An arginine on a helix stands near the centre of the target site, reached by both chains of the antibody and surrounded by so many other lysines and arginines that the whole surface is strongly basic. The target is 50S ribosomal protein L13 from the DPANN group, a protein of the large ribosomal subunit, and the binder is an antibody Fv made of a VH and a VL. Both the structures and the outcomes reported here were computed, and no binding has been tested by experiment.

Target sequence: MIMVIAINGEGLVLGRLASFTAKKISQENVEIIIYNAKKIVVSGQKKDILRRYQQRRKKGDPIRGPFFPRTSVGIVRRAVRGMLGHTSPKGKARFKLLKVYEREDYGDAKDIIKVEVKTAKALEKSKYMTIGKLSQELGY

Starting design: VH: QVQLVQSGAEVKKPGSSVKVSCKASGGSFRDFNIGWVRQAPGQGLEWMGVILPFIDSADYPQRFQGRVTITADESTATAYMELRSLRSDDTAVYYCARLNWFLGMDLYLDYWGQGTLVTVSS VL: DIQMTQSPSSLSASVGDRVTITCRASDMIEGYLNWYQHKPGEAPKLLIYSASILETGVPSRFSGSGSGTDFTLTINNLQPEDFATYYCQQQDGFTGSFGGGTKVEIK

Predicted structure:
Amino acid sequence: MIMVIAINGEGLVLGRLASFTAKKISQENVEIIIYNAKKIVVSGQKKDILRRYQQRRKKGDPIRGPFFPRTSVGIVRRAVRGMLGHTSPKGKARFKLLKVYEREDYGDAKDIIKVEVKTAKALEKSKYMTIGKLSQELGY
Amino acid sequence: QVQLVQSGAEVKKPGSSVKVSCKASGGSFRDFNIGWVRQAPGQGLEWMGVILPFIDSADYPQRFQGRVTITADESTATAYMELRSLRSDDTAVYYCARLNWFLGMDLYLDYWGQGTLVTVSS
Amino acid sequence: DIQMTQSPSSLSASVGDRVTITCRASDMIEGYLNWYQHKPGEAPKLLIYSASILETGVPSRFSGSGSGTDFTLTINNLQPEDFATYYCQQQDGFTGSFGGGTKVEIK
Repeated sequence: MIMVIAINGEGLVLGRLASFTAKKISQENVEIIIYNAKKIVVSGQKKDILRRYQQRRKKGDPIRGPFFPRTSVGIVRRAVRGMLGHTSPKGKARFKLLKVYEREDYGDAKDIIKVEVKTAKALEKSKYMTIGKLSQELGY
Repeated sequence: QVQLVQSGAEVKKPGSSVKVSCKASGGSFRDFNIGWVRQAPGQGLEWMGVILPFIDSADYPQRFQGRVTITADESTATAYMELRSLRSDDTAVYYCARLNWFLGMDLYLDYWGQGTLVTVSS
Repeated sequence: DIQMTQSPSSLSASVGDRVTITCRASDMIEGYLNWYQHKPGEAPKLLIYSASILETGVPSRFSGSGSGTDFTLTINNLQPEDFATYYCQQQDGFTGSFGGGTKVEIK
């Protein structure tokens, strides 16, 4: 039986959230749901974040990749995938335990445990860009 | 500017342990993933593992499982690498480095400590 | 674990030459292939990350290319300060792997 954990992404720094999620899946074999994906944040200057992401999208091999999504869900999934070692069969199986949604409220679904990841919260006055804004700037 | 400053050189006997420190400055330590790399004389660079300080979680390659412990102290912005049961072939320069991450697409070691020579001799 | 095979292990070249160093991964990687320069007595220095992106401050005579399993570092117009050992490195999540290194000697 696989436990299901739900994490509200609002205000969480993507790098910290992705690292936590990847370790949790790898160590405990749990299904993780990340919701409110548009409100997850990336630390740094908005213009720099956008420029770097667009540069990567342009430099990828059209056949072999890497392929970089424009959707909020896709961006978050890709970030966690990068931490799972997904090129191996084990990593691919672990990636299937991740679900990401834009839903802003996940309700009190039975058999799903909501968990707060306080250590991943962005600090006050830190410069950041939301994943939703990044996705919008990429044309989605 | 991010800086990583390591503890000084050490001379150790076989069978003992060594603990190398790596003090970070110029950024938020919670955002620093600290990797450890060593180079034995005449050899290439070798990955030893990483610490994620904000969740106090470390990861090691299989060859070092059981011999290495990597820890972090957020209050002093310092990471530590302890290598136990030292052998002469553990003589090397040990580096800490920040493992930078950008949206799951860029993973690289951008800032390096100055290195710590550990000599293991009878 | 992914093994990185670098070639050649060493080479000699003259100032002004173009040199090419190759790195092969034992399995497909997603472009987290990095290149480092290492000079005796100094810490390694990041040159190129994600196969082809120059780190800030790195001269444009350095370039990287490749994808999948085959990657190349090219140094155009070799300069005296480019005498060093060069390492490719793959980072797959929390696991890093270095190539064996290529020592570039200036004639």

Residues are numbered sequentially along each chain, not by an antibody scheme. The arginine is target Arg56, with Arg52, Tyr53 and Lys59 on the same helical stretch. In the starting model, VH Asp106 formed salt bridges with Arg52 and Arg56, while VL Tyr49 and Ile53 also contacted Arg56. Nearby, VH Asp31 paired with target Arg16, VH Asp59 with Lys23, and VL Glu30 with Arg78 and Arg81. Between these charges lay greasier ground, where VH Trp101, Phe102 and Leu103 met Leu14, Ala18, Val42, Ile49, Tyr53, Ala79 and Met83. Each design below was compared with the running best, which changed only when a design ranked better.

The first design put tryptophan in place of VH Leu103 and tyrosine in place of VH Leu107, both in CDR-H3. Leu103 had packed on target Val42 and Tyr53, and Leu107 had only grazed Gly82. The design ranked worse, and the starting design remained the running best. Trp103 did reach further, to Leu14, Val42, Ile49 and Tyr53, and Tyr107 packed on Gly82. The pose moved, however, and Trp101 lost Ala18 while Phe102 lost Ile49, so the added bulk may have displaced neighbours that already fitted.

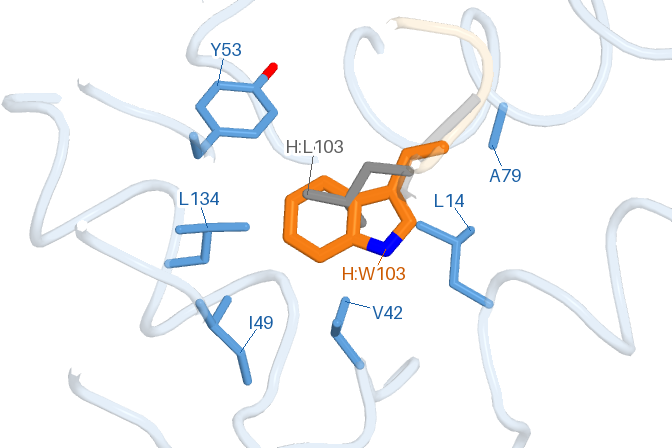
Close-up of tryptophan in place of VH Leu103, with the old side chain in gray, the new one in orange and target residues including Leu14, Val42, Ile49 and Tyr53 in blue. The close-ups each come from a single predicted structure, whose polar contacts are dashed; the description keeps to bonds found in a majority of the models.

The next design carried valine in place of VH Gly104 and lysine in place of VH Asp106. Gly104 had made a backbone hydrogen bond to target Arg78, and Asp106 held the salt bridges with Arg52 and Arg56. This design ranked far worse and was not carried forward. The model settled on no reliable pose, so new contacts cannot be described. Lysine would have set a positive charge against two arginines, a likely contributor, though the two edits cannot be separated.

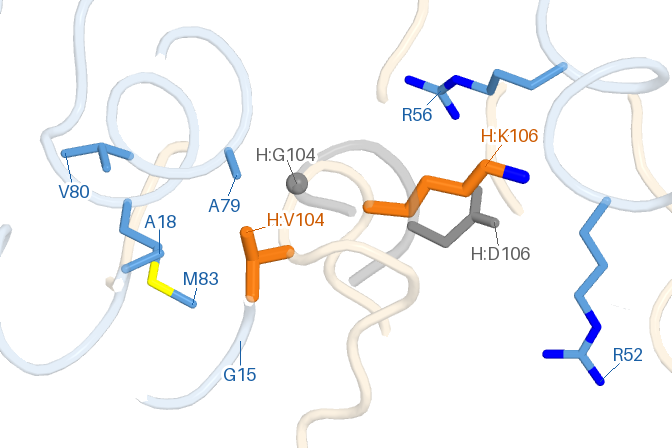
Close-up of valine in place of VH Gly104 and lysine in place of VH Asp106, near target Arg52, Arg56, Ala79 and Met83.

Proline in place of VH Ile55, in CDR-H2, was then combined with valine in place of VH Phe102, in CDR-H3. Ile55 had packed on target Phe20 and Lys23, and Phe102 on Ile49 and Arg52. Again the design ranked far worse, leaving the running best unchanged. No trustworthy arrangement of the new residues emerged. Both edits shortened or stiffened side chains that had been filling nonpolar space, which probably weakened the predicted fit.

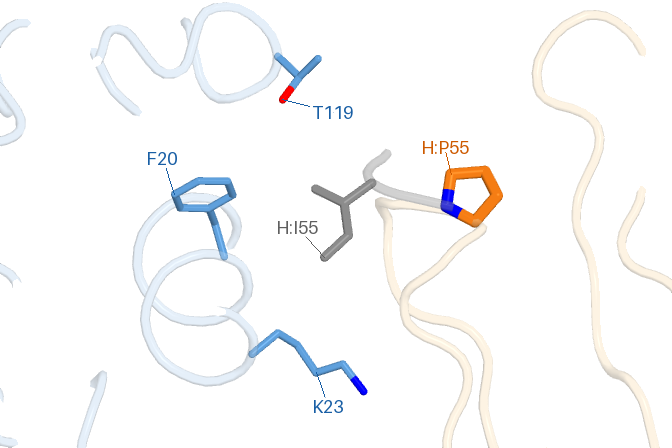
Close-up of proline in place of VH Ile55, laid onto the earlier design's pose, near target Phe20, Lys23 and Thr119.

Glutamate in place of VH Trp101 came next, together with proline in place of VH Asp106. Trp101 had the broadest nonpolar contact in the starting interface, covering target Leu14, Gly15, Ala18, Ala79 and Met83, and Asp106 still bridged Arg52 and Arg56. The pair ranked far worse, and the starting design stayed in place. The modelled pose was too uncertain to read. Losing a large aromatic surface and an acid at the same time plausibly cost too much, but neither loss was tested alone.

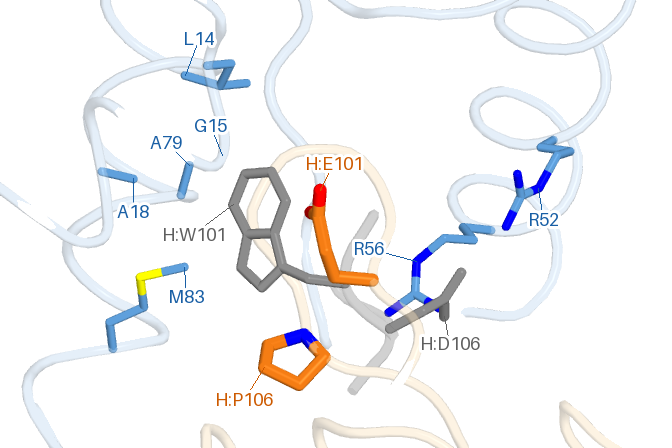
Close-up of glutamate in place of VH Trp101 and proline in place of VH Asp106, near target Leu14, Arg52, Arg56 and Met83.

Four edits were made together in the following design: glycine in place of VH Ser28, isoleucine in place of VH Tyr108, asparagine in place of VL Ser52 and proline in place of VL Gly93. The first three residues had only light contact, with target Arg16, Arg52 and Lys59 respectively. Gly93, in CDR-L3, had paired backbone to backbone with Gly82. The design ranked worse and was set aside. Gly28 and Ile108 had no lasting contact, Asn52 still brushed Lys59, and Pro93 merely grazed Gly82. VL Asp92 also lost Gly85 and Thr87. Proline's limited backbone hydrogen bonding may explain part of this.

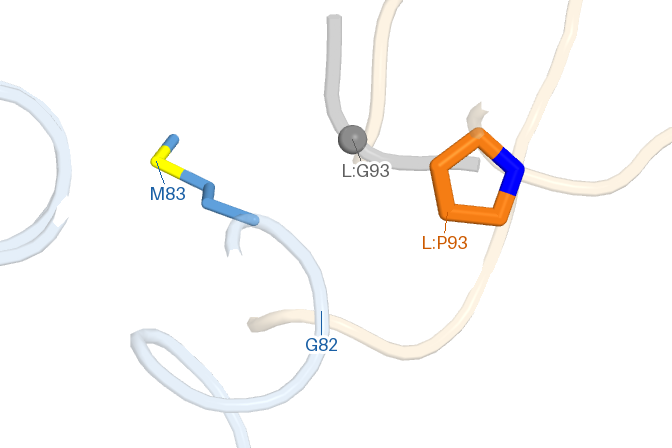
Close-up of proline in place of VL Gly93, near target Gly82 and Met83.

Another design placed alanine at VH Ser57 and tyrosine at VL Asp92. Ser57 had packed on target Lys23, while Asp92 had packed on Gly85 and hydrogen-bonded to Thr87. It ranked level with the running best, so it was not adopted. Ala57 kept only slight contact with Lys23. Tyr92 spread over Gly85, His86 and Thr87, and VL Met28 gained a backbone hydrogen bond to Thr87, while Glu30 no longer packed on His86. The aromatic surface may have offset the lost polar contact.

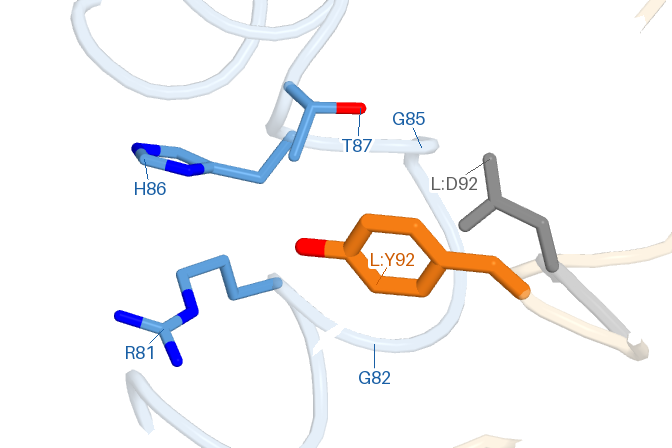
Close-up of tyrosine in place of VL Asp92, near target Gly82, Gly85, His86 and Thr87.

Leucine in place of VH Ile55 was paired with aspartate in place of VL Gly31, in CDR-L1. Ile55 had packed on target Phe20 and Lys23; Gly31 had no steady contact. This design ranked better and became the running best, with both edits carried forward. Leu55 kept its two partners and added Ser19, and Asp31 formed a salt bridge with Arg56. A new acid facing an arginine is a natural reason for the gain, although leucine may have shared in it.

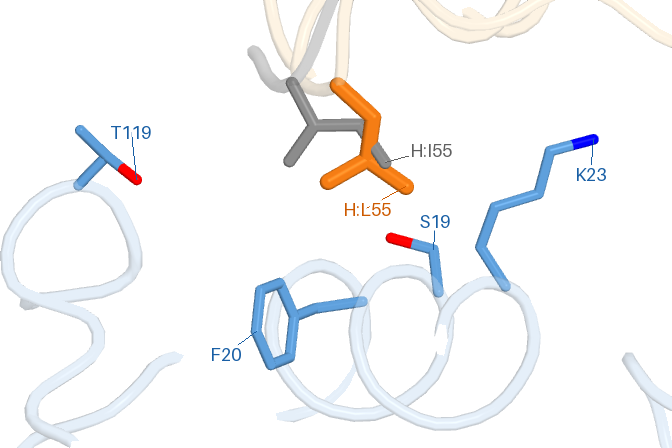
Close-up of leucine in place of VH Ile55, near target Ser19, Phe20, Lys23 and Thr119.

From this new base, one design put tyrosine in place of VH Asp31, glutamate in place of VH Ser57, tryptophan in place of VL Tyr32 and glycine in place of VL Tyr49. VH Asp31 had bridged target Arg16, Ser57 had skimmed Lys23 and Gln27, Tyr32 had hydrogen-bonded to Arg78, and Tyr49 had touched Arg52 lightly. The design ranked far worse and was dropped. Its pose could not be trusted, so the new contacts stay unknown. Removing the acid opposite Arg16 is one likely cost among four simultaneous edits.

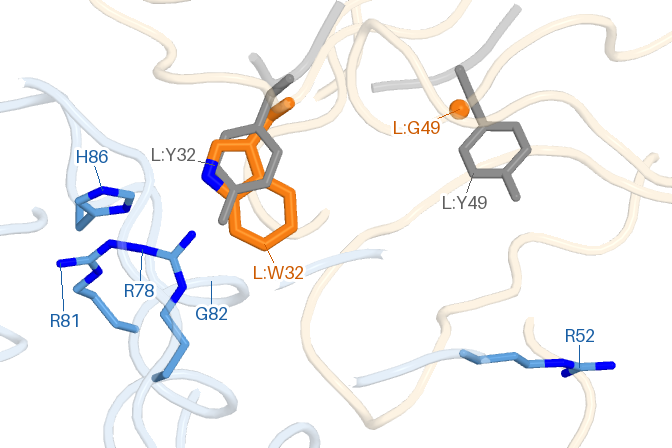
Close-up of tryptophan in place of VL Tyr32 and glycine in place of VL Tyr49, near target Arg52, Arg78, Arg81 and His86.

The next combination was methionine in place of VH Phe54, leucine in place of VL Asp31, aspartate in place of VL Ser50 and lysine in place of VL Gly93. Phe54 had packed on target Arg16 and Thr119, and VL Asp31 had held Arg56. Ser50 had little contact with Arg56, and Gly93 lay close to Gly82, Met83 and Gly85. The outcome was far worse in rank, with no change to the running best. No dependable interface was modelled. Leucine cannot replace the charge that had paired with Arg56, which may be part of the explanation.

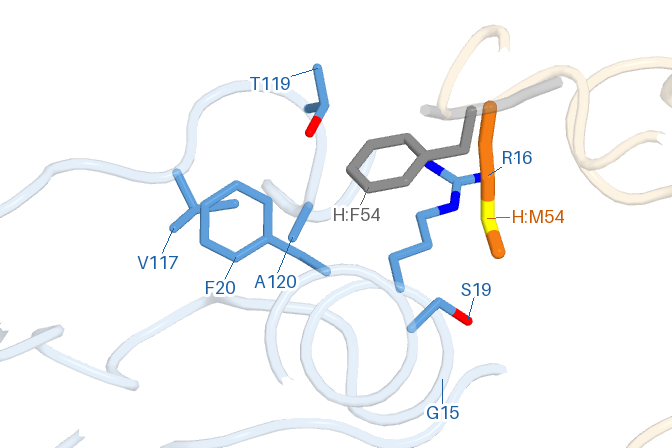
Close-up of methionine in place of VH Phe54, near target Arg16, Phe20, Val117 and Thr119.

Phenylalanine then replaced VH Asp59, along with threonine in place of VL Tyr49, proline in place of VL Gly93 and glycine in place of VL Phe94. Asp59 had formed a salt bridge with target Lys23, and Phe94 had packed on Met83; Tyr49 and Gly93 had only light contacts. This design ranked far worse, and nothing was carried over. The model offered no firm pose. Loss of the acid beside Lys23 and of the aromatic ring on Met83 both look harmful, but their shares are unknown.

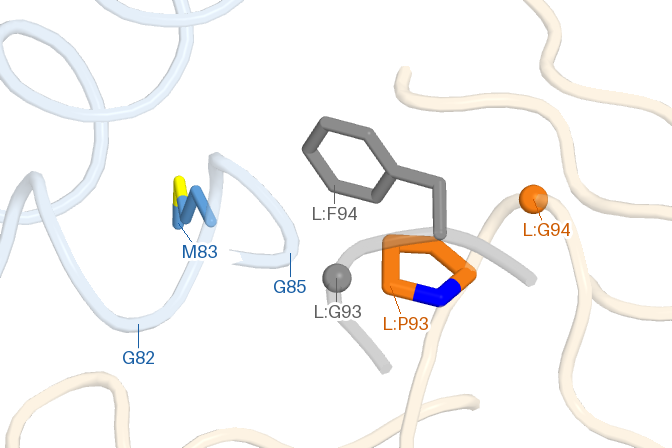
Close-up of proline in place of VL Gly93 and glycine in place of VL Phe94, laid onto the earlier design's pose, near target Gly82, Met83 and Gly85.

Isoleucine in place of VH Leu52 accompanied glutamate in place of VH Trp101. Leu52 had scarcely met target Lys23, while Trp101 had packed on Gly15, Ala18, Ala79 and Met83. The design ranked better, so it became the running best with both edits retained. Ile52 packed on Lys23, and Glu101 kept only Met83. Elsewhere Phe102 gained Tyr53, and VL Tyr32 exchanged its hydrogen bond with Arg78 for contacts with His86. These contacts do not explain why giving up so much tryptophan surface was favored here.

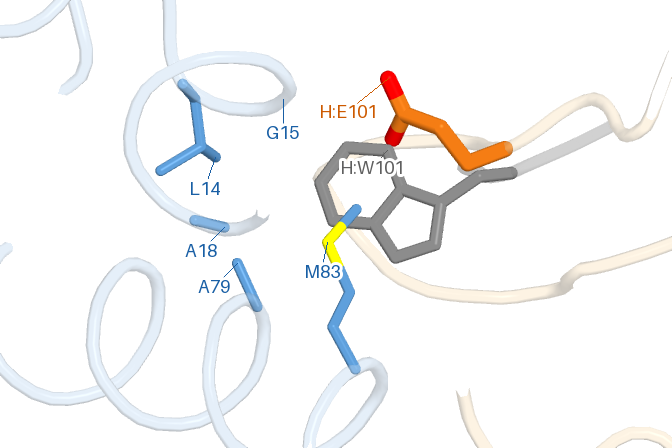
Close-up of glutamate in place of VH Trp101, near target Leu14, Gly15, Ala18, Ala79 and Met83.

Leucine in place of VH Phe32 was joined by proline in place of VH Asp106. Phe32 had no steady target contact; Asp106 had packed on and bridged target Arg56. The design ranked worse and was left behind. Leu32 remained out of contact, and Pro106 had no lasting partner. VL Asp92 gained a hydrogen bond to the backbone of His86, but VL Glu30 and Tyr32 each lost a hydrogen bond to His86. The missing acid at Arg56 probably mattered.

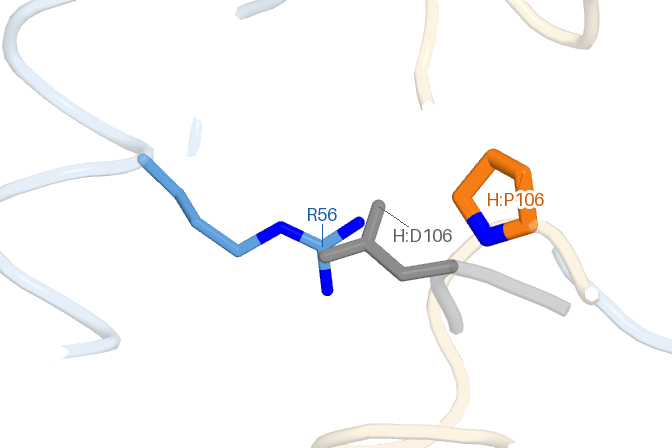
Close-up of proline in place of VH Asp106, near target Arg56.

Arginine in place of VH Asp31, valine in place of VH Phe54, threonine in place of VH Asp59 and methionine in place of VH Gly104 were tried together. The two aspartates had bridged target Arg16 and Lys23, Phe54 had packed on Arg16, Ser19 and Thr119, and Gly104 had sat lightly against Ala79, Gly82 and Met83. The result ranked far worse, and the running best held. No credible pose was available. Trading two acids for an arginine and a neutral residue on a basic surface is a probable reason, if not the only one.

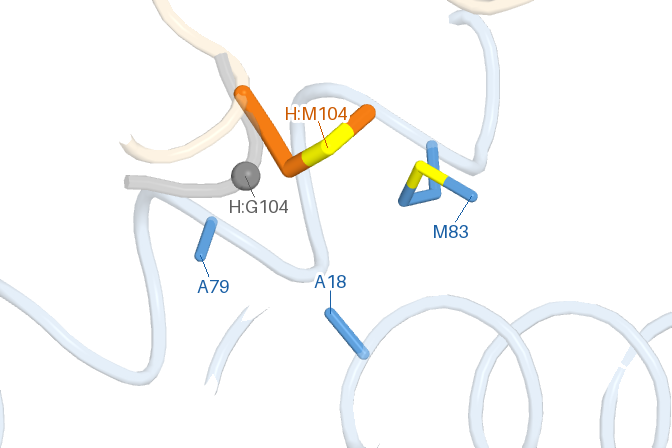
Close-up of methionine in place of VH Gly104, near target Ala18, Ala79 and Met83.

A further design had threonine in place of VH Ser28, aspartate in place of VH Asn33, isoleucine in place of VH Pro53 and proline in place of VH Asp106. The first three had no steady contact with the target, and Asp106 still packed on and bridged target Arg56. It ranked better, and all four edits entered the running best. Asp33 formed a salt bridge with Arg16, while Asp31 moved its own from Arg16 to Lys118. Pro106 barely met Arg56, but VL Ser50 now hydrogen-bonded to it. Thr28 and Ile53 stayed clear of the target. The extra acid likely helped by letting two basic residues be paired.

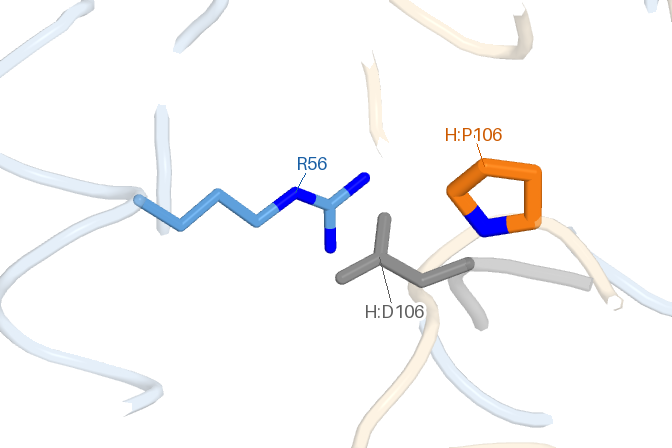
Close-up of proline in place of VH Asp106, near target Arg56.

Glycine in place of VL Asp31 was tested with leucine in place of VL Ile53. Asp31 had bridged target Arg56, and Ile53 had packed on the same arginine. The design ranked worse and was not kept. Gly31 made no steady contact, and Leu53 slid to faint contact with Gln55 and Lys59. VH Phe102 did pack on Arg56, but this could not restore the lost charge pairing, a likely reason for the drop.

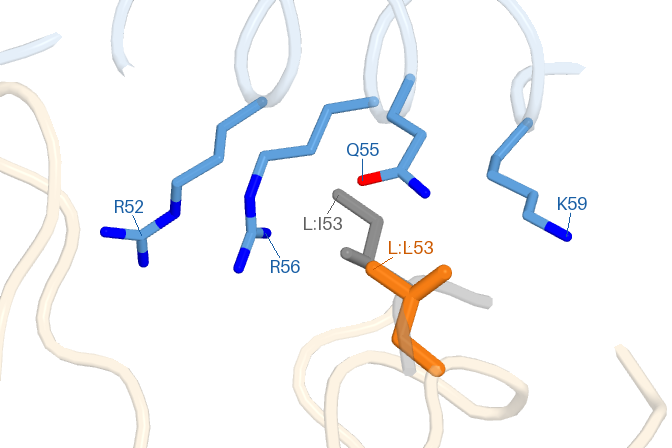
Close-up of leucine in place of VL Ile53, near target Arg52, Gln55, Arg56 and Lys59.

Valine in place of VH Phe54 was combined with glutamate in place of VL Asp31. Phe54 had packed on target Arg16 and Val117, and Asp31 had paired with Arg56. This design also ranked worse, with the running best untouched. Val54 only skirted Arg16, Glu116 and Val117. Glu31 kept the charge but bridged Arg78 instead, packing on Pro66 and Phe68. The longer acid may have been less suited to Arg56, and the smaller valine covered less surface.

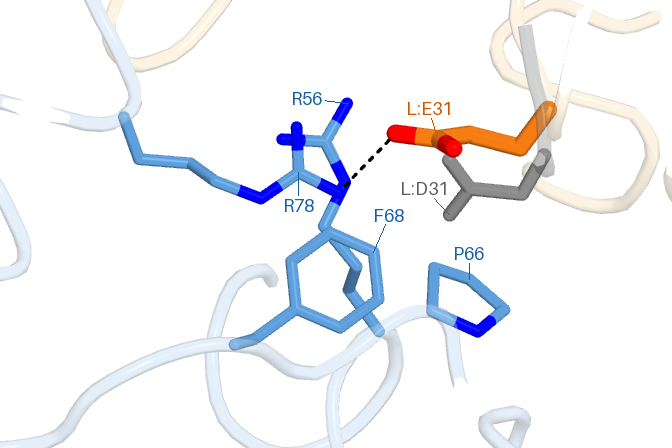
Close-up of glutamate in place of VL Asp31, near target Arg56, Pro66, Phe68 and Arg78.

Isoleucine in place of VH Gly104 was paired with aspartate in place of VH Pro106. Gly104 had made a backbone hydrogen bond to target Arg56, and Pro106 had hardly met that residue. The design ranked worse and was not adopted. Ile104 packed on Tyr53 and Ala79, and Asp106 regained a salt bridge with Arg56, yet VL Ser50 lost its hydrogen bond there. The added side chain at position 104 may have disturbed a close backbone approach.

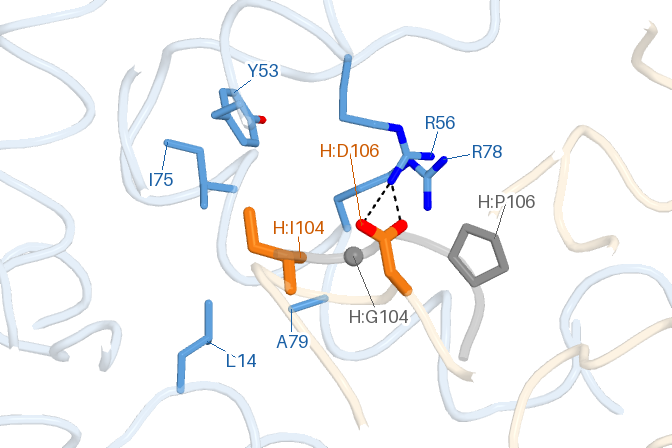
Close-up of isoleucine in place of VH Gly104 and aspartate in place of VH Pro106, near target Tyr53, Arg56, Arg78 and Ala79.

The overall best was therefore the design with Thr28, Asp33, Ile53 and Pro106 in VH, built on the earlier Leu55, Ile52 and Glu101 in VH and Asp31 in VL. It ranked far better than the starting design, and its interface was modelled with confidence.

Final design: VH: QVQLVQSGAEVKKPGSSVKVSCKASGGTFRDFDIGWVRQAPGQGLEWMGVIIIFLDSADYPQRFQGRVTITADESTATAYMELRSLRSDDTAVYYCARLNEFLGMPLYLDYWGQGTLVTVSS VL: DIQMTQSPSSLSASVGDRVTITCRASDMIEDYLNWYQHKPGEAPKLLIYSASILETGVPSRFSGSGSGTDFTLTINNLQPEDFATYYCQQQDGFTGSFGGGTKVEIK

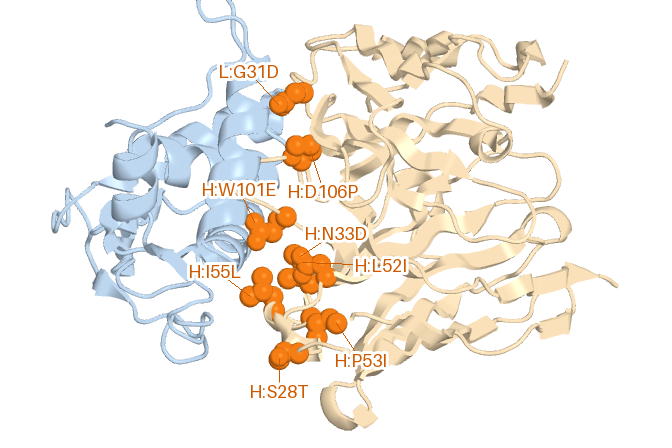
The whole final complex, with the target in pale blue, the binder in pale orange and the side chains that differ from the start as orange spheres.

The predictions favor a binder that meets this basic surface with well-placed acids. In VH, Asp31, Asp33 and Asp59 paired with target Lys118, Arg16 and Lys23, and designs that replaced Asp31 or Asp59 ranked far worse, always alongside other edits. In VL, Asp31 suited Arg56; glycine, leucine and glutamate there all appeared in designs that ranked worse or far worse.

Between the charges, the predictions favor nonpolar side chains of fitting size: Phe54, Leu55, Phe102 and Leu103 in VH, and Ile53 and Phe94 in VL. Smaller, stiffer or bulkier replacements at these positions came with lower ranks, though never in isolation. Glycine is the safer choice at VH 104 and VL 93, where every substitution tried belonged to a design that ranked lower.

Some positions depend on their surroundings. Glutamate at VH 101 and proline at VH 106 each appeared in both losing and winning designs, so neither is a general rule. Lysine at VH 106 and arginine at VH 31 are best avoided, since like charges would face a surface already crowded with them.